# Side-chain swaps in a nanobody against a Chloroflexota RNA 2',3'-cyclic phosphodiesterase

The site on this RNA 2',3'-cyclic phosphodiesterase from Chloroflexota posed a mixed chemical problem. A binder had to cover strands rich in glycine and hydrophobic residues, satisfy backbone polar groups in an adjoining loop, and accommodate charges on a nearby helix. All structures and binding effects here came from computation rather than measurement.

Target sequence: MERIRSFIAIQLPPGVKAELAQLQGRLRPGTEAFVKWVEAEGIHLTLKFLGEVETGRIDGVVAAIAASVPGIGPFHLRLAGLGVFPSLARPRVVWVGVEGEVAKLLGLQRSLEVQLKPLGFPAEARAFTPHLTLGRVRERASAQEQRQLGEMVAATQFGTGSDFEVTSVSLMRSQLTPQGAIYSLISEIGL

Starting nanobody: EVQLVESGGGLVQPGGSLRLSCAASGYTFGINEMGWYRQAPGKGREFVAAISRGGSTYYADSVKGRFTISRDNSKNTVYLQMNSLRAEDTAVYYCAALVFGPGFGIYWGQGTQVTVSS

In silico complex, binder last:
Amino acid sequence: MERIRSFIAIQLPPGVKAELAQLQGRLRPGTEAFVKWVEAEGIHLTLKFLGEVETGRIDGVVAAIAASVPGIGPFHLRLAGLGVFPSLARPRVVWVGVEGEVAKLLGLQRSLEVQLKPLGFPAEARAFTPHLTLGRVRERASAQEQRQLGEMVAATQFGTGSDFEVTSVSLMRSQLTPQGAIYSLISEIGL
Amino acid sequence: EVQLVESGGGLVQPGGSLRLSCAASGYTFGINEMGWYRQAPGKGREFVAAISRGGSTYYADSVKGRFTISRDNSKNTVYLQMNSLRAEDTAVYYCAALVFGPGFGIYWGQGTQVTVSS
């Protein structure tokens, strides 16, 4: 049976994606050889990665997501903070954080974990840290290139971005191609 | 959220030593890494040294073997011992903290001047 690579995410409004694209533009000069910058249209807030899922199981996943949302309701977040993971000295990922009604975001994510665990999607060992990935350091980047990225990120001012309302949770497909990841919507569940 | 205060800068002759301190206050539980950057007049800010929550240390090639970063977790303080100072080490030295969780981002101190001159 066909399998699709799937994840659960909050999609961002076009204005927020445009703001993130402008930030990526400030970081891009001199880094393209060793950082793979995420296409702005593909930037999202991942709630849970599901991995390879048989297509016959997708309806059950959608039902579990729908069971996760009662009591949450729409909520507001804002972009807040530019940083890296795991360290400024040796960055692997460039991140933007979120602020606002984070307690509701964490509650939603916890509810998803509860509903998806019986379906064979256990929680990851690492605690959920909400973030927006802007770029990933390529596997063969040198220590000097990583240091250059860390210095550039540390020198880049980005405090607080636009507020946005979260009104839905999306089940997304990820397709890896030589040109990068292609994301498409499987289902959208309203809060 | 996180506040960083540097101290220990000053004027020193080539070959001399200085010890910089950076005290963190506020929400220090979220600090994942602290470090030092420096900025010479007319230049960009450059990495000097960092120490992670787990104790891993990192150094710029230009300071390796001369500078030592350390920390005192009981005081939320990071130190930079600078030995064998050279004229090219002259800069404003900034403490930085990478914070995870609430208040995610990179926080900066106000800087402390280090001048290496005969």

Residues were numbered sequentially along each chain, without an antibody numbering scheme. Each variant was built on, and compared with, the best design so far, called the reference.

## 1. L98I

According to the prediction, L98I made the binder worse at holding the target. In CDR3, L98 had rested against target S87, whereas the variant could not be placed reliably. Isoleucine branches closer to the backbone, which may have spoiled the fit.

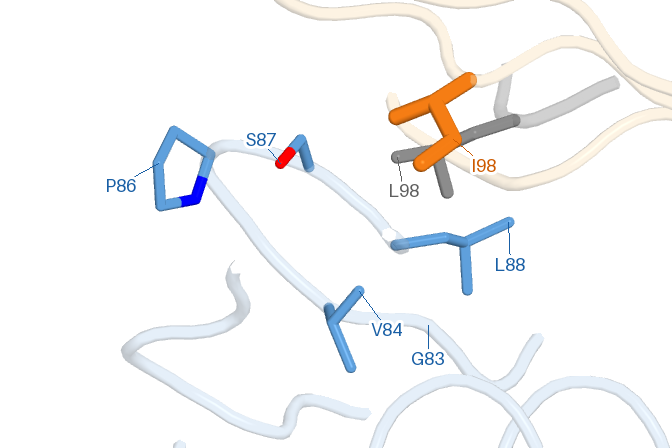
L98I near target V84, S87 and L88, with the old side chain gray, the new one orange and target residues blue. In every panel, a dashed line is a polar contact in that particular model; some don't hold up in repeat predictions, and the text doesn't count them.

## 2. Y58F/L98F/G105R

Y58F/L98F/G105R destabilized the modelled complex. Y58 in CDR2 had lain against target A89 and R90, while in CDR3, L98 met target S87 and G105 grazed target G81 and L82. The variant's position was uncertain, and no single swap could be blamed.

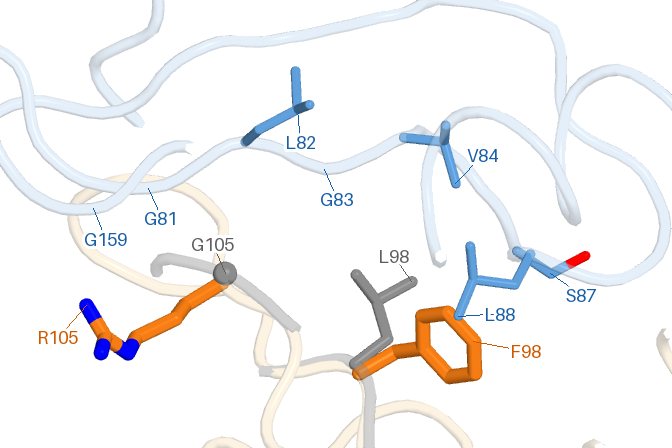
L98F and G105R overlaid on the reference pose, near target G81, L82, S87 and L88.

## 3. L98P

L98P was likely detrimental to binding, relative to the reference. No dependable binding geometry emerged. Proline shortens the side chain's reach and constrains the backbone, either of which could have cost the contact with target S87.

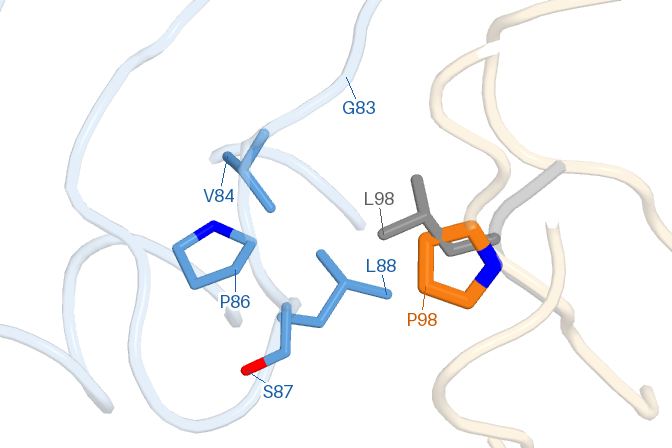
L98P near target V84, P86, S87 and L88.

## 4. G103H

G103H was predicted to make the binder better at holding the target, and the variant became the reference. G103 in CDR3 had only brushed target E99, and histidine formed no persistent target contact, so the contacts did not explain the gain. Replacing glycine may have restricted the loop's flexibility.

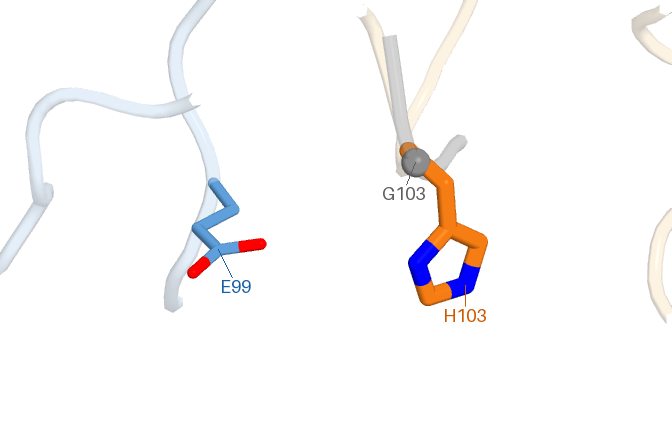
G103H near target E99.

## 5. G105R

G105R strongly destabilized the computed complex. G105 had sat at the edge of contact with target G81 and L82, and the arginine variant lacked a credible placement. With CDR3 as it then stood, a long charged side chain may have been hard to accommodate.

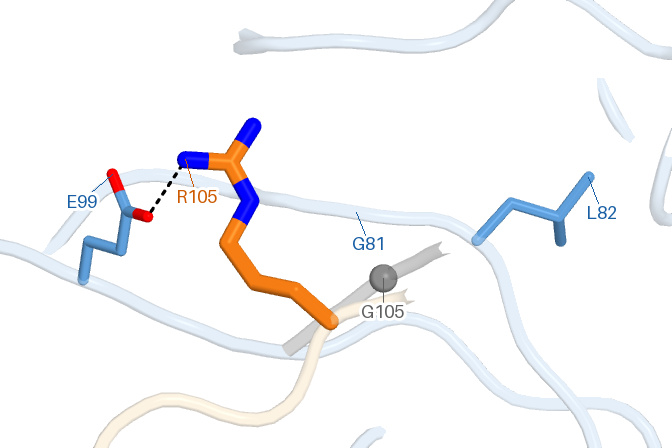
G105R near target G81, L82 and E99.

## 6. F100Y

F100Y was expected to be detrimental to binding. F100 in CDR3 had packed against target F85, and the variant's orientation was unresolved. In this background, the added hydroxyl may have lacked room or a hydrogen-bond partner.

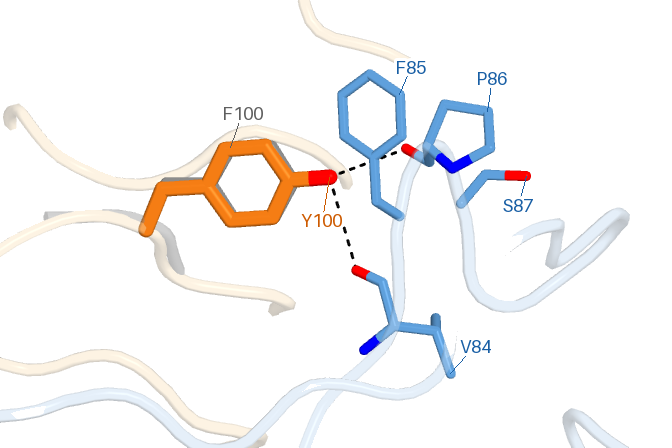
F100Y near target V84, F85, P86 and S87.

## 7. N32S

In the prediction, N32S left the binder far worse at holding the target. N32 in CDR1 had hydrogen-bonded to the backbone of target P86, and the variant yielded no trustworthy complex. Serine was perhaps too short to keep a bond useful to this reference.

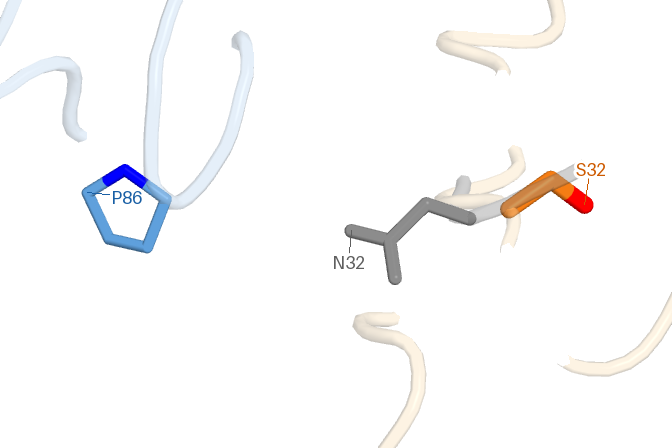
N32S near target P86.

## 8. Y58L

Y58L destabilized the predicted complex. Tyrosine had covered target A89 and R90, but leucine reached only A89. An aromatic ring can lie along an arginine side chain, and leucine apparently offered nothing in place of that interaction.

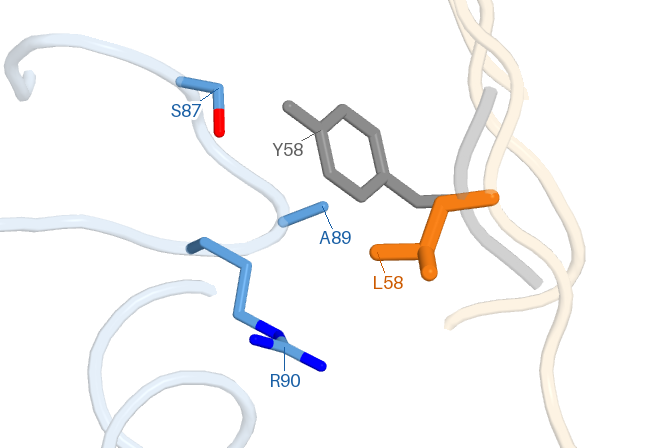
Y58L near target S87, A89 and R90.

## 9. L98F

L98F was likely to be highly detrimental to binding. In this reference, L98 touched target V84 and S87, while the variant could not be docked with confidence. Together with isoleucine and proline, the bulkier ring suggested that this spot required leucine's shape as well as its hydrophobicity.

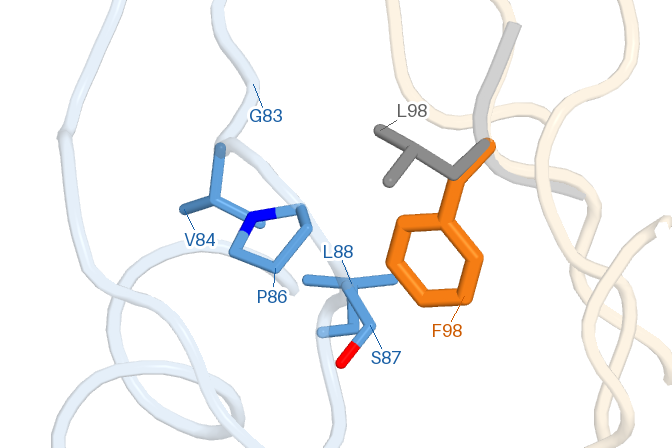
L98F overlaid on the reference pose, near target V84, S87 and L88.

## 10. E33M

E33M made the binder much worse at holding the target, according to the model. E33 in CDR1 had packed against target S87 and hydrogen-bonded to both S87 and the L88 backbone. Methionine has a similar length but no carboxylate, which probably explained why no reliable arrangement was found.

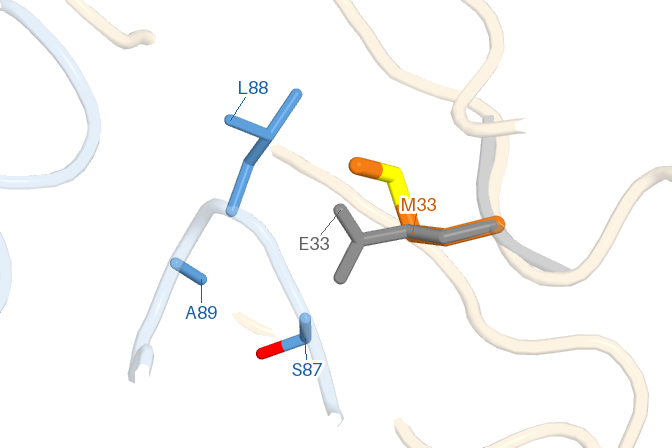
E33M overlaid on the reference pose, near target S87, L88 and A89.

## 11. N32K/Y58D/F104P

N32K/Y58D/F104P stabilized the modelled complex, and all three swaps entered the reference. K32 gave up the hydrogen bond to target P86 and found no lasting partner. D58 kept the contact with target A89 and formed salt bridges with target R90 and R147. In CDR3, F104 had spanned target G81 to G83 and W95 to G97, whereas P104 touched only W95 and G97.

Elsewhere, binder F100 gained packing against target W95 and T129, and binder H103 hydrogen-bonded to target E99, while binder E33 lost its hydrogen bond to target S87. Charge pairing and a resettled CDR3 were both plausible causes, but no swap was tested alone.

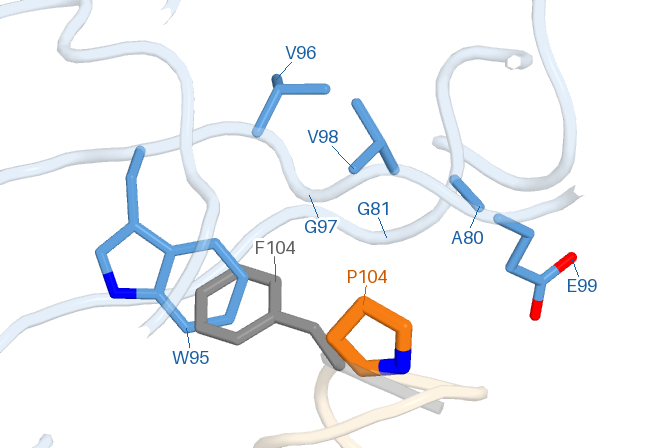
F104P near target G81, W95, G97 and E99.

## 12. E33D

Relative to the new reference, E33D was probably detrimental to binding. Aspartate kept the packing against target S87 and the hydrogen bond to the target L88 backbone, but binder L98 lost contact with S87. The shorter acid may have preserved its bond at the cost of shifting the neighbouring surfaces.

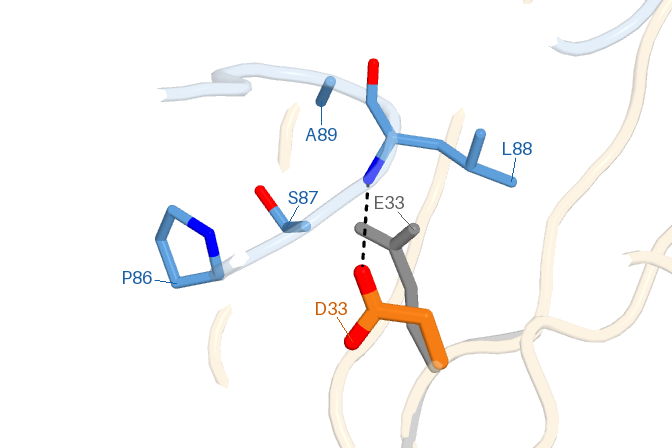
E33D near target P86, S87, L88 and A89.

## 13. V99W

According to the prediction, V99W made the binder far worse at holding the target. V99 in CDR3 had scarcely reached target W95, and the variant had no well-defined placement. So marginal a contact did not explain the loss, although the large indole may have distorted the binder's own loop.

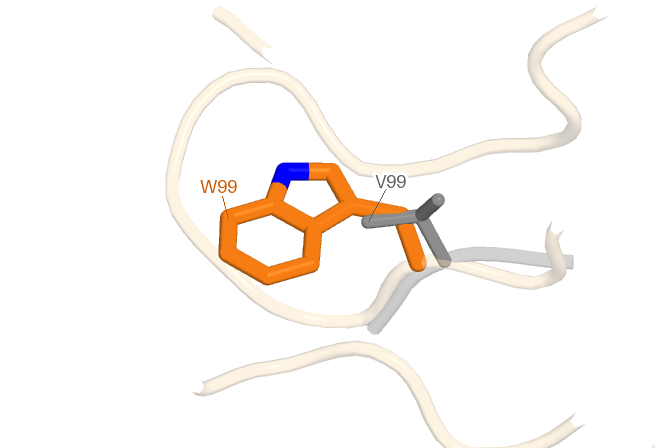
Close-up of V99W, with no target residue near enough to be drawn.

## 14. E33R

E33R greatly destabilized the computed complex, leaving the binding mode uncertain. E33 had lain against target S87 and bonded to the L88 backbone. Arginine is longer, positively charged and unable to accept such a bond through its side chain, so this result also pointed to a need for glutamate's charge and reach.

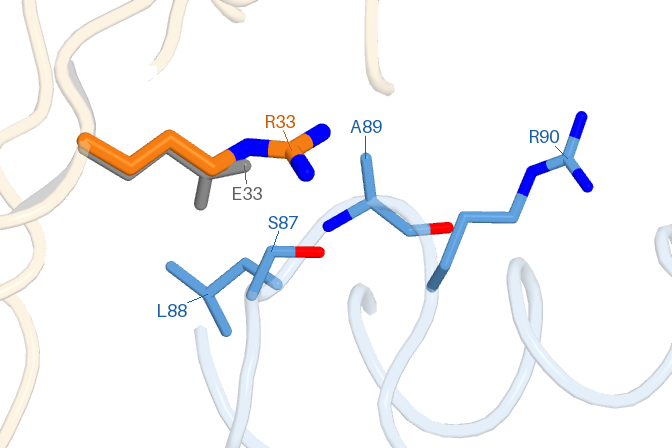
E33R overlaid on the reference pose, near target S87, L88, A89 and R90.

## 15. P104I

P104I was expected to be very detrimental to binding. Proline had nestled against target W95 and G97, but the isoleucine variant could not be positioned convincingly. Hydrophobicity alone seemed insufficient, and proline's ring may have held CDR3 in a shape that this reference depended on.

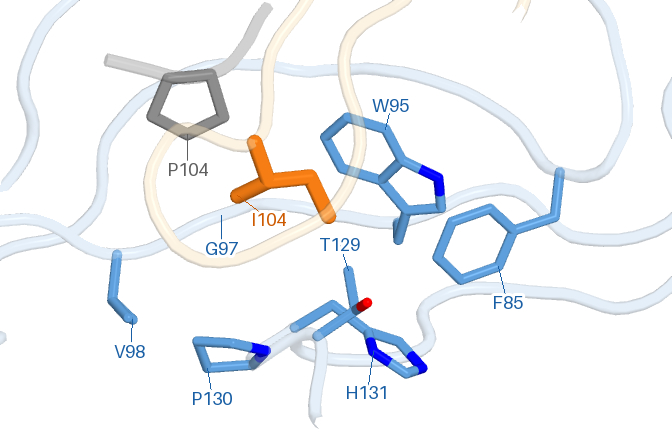
P104I near target F85, W95, G97, T129 and P130.

## 16. F100Y

On this background, F100Y was predicted to make the binder better at holding the target, and it was carried forward. Tyrosine retained phenylalanine's packing against target F85, W95 and T129. Binder Y37 gained contact with target A154, and binder I106 with target G83. The same swap had been unfavorable in variant 6, so N32K/Y58D/F104P had presumably given the hydroxyl a more suitable setting.

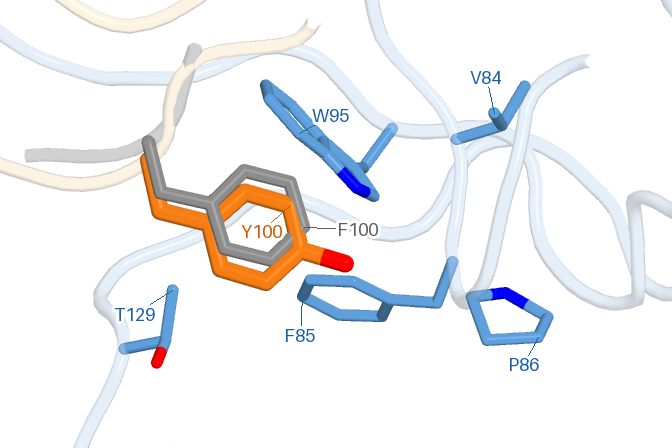
F100Y near target V84, F85, P86, W95 and T129.

## 17. G105R

G105R stabilized the predicted complex and was retained. Glycine had merely skimmed target G81, L82 and W95, whereas arginine packed against G81 without forming a salt bridge. Binder E33 and L98 gained contact with target L88, and framework R45 with target A154. Binder H103 lost its bond to target E99, and binder P104 and I106 lost packing against target G97 and V153, respectively. The reversal from variant 5 suggested that the intervening swaps had made room for arginine.

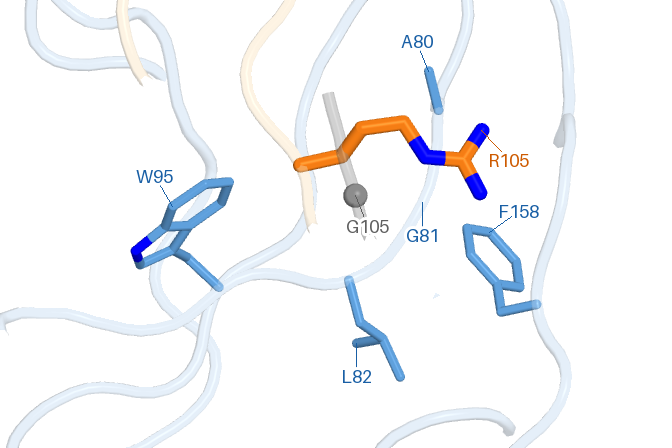
G105R near target G81, L82, W95 and F158.

## Final design and target preferences

The best design carried N32K/Y58D/F100Y/G103H/F104P/G105R. It was predicted to bind far better than the start, with a confidently modelled interface.

Final nanobody: EVQLVESGGGLVQPGGSLRLSCAASGYTFGIKEMGWYRQAPGKGREFVAAISRGGSTDYADSVKGRFTISRDNSKNTVYLQMNSLRAEDTAVYYCAALVYGPHPRIYWGQGTQVTVSS

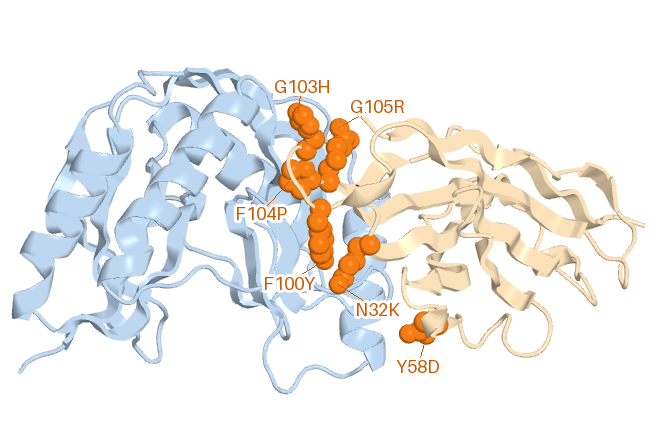
The final complex, with the target pale blue, the binder pale orange and side chains that differ from the start as orange spheres.

At the target's loop, the predictions favored binder E33, bonded to the L88 backbone, and binder L98, fitted against V84, S87 and L88. An acid at binder position 58 complemented target R90 and R147, although its benefit was never isolated. Binder Y100 packed against target F85, W95 and T129 and, in the final model, hydrogen-bonded to the V84 and P86 backbone. Binder P104 lay against target W95, T129 and P130, and the backbones of binder G101 and I106 bonded to target T129 and L82, respectively. The framework's Y37, R45, F47 and W108, never varied, covered the target helix from R147 to A154.

The predictions disfavored shortening, neutralizing or reversing the acid at binder position 33, reshaping the leucine at 98, and placing serine at 32, leucine at 58, tryptophan at 99 or isoleucine at 104. They favored histidine at 103 for reasons the contacts left unclear. Tyrosine at 100 and arginine at 105 were favored only in designs already carrying N32K/Y58D/F104P, so a swap rejected in one background could merit retesting in another.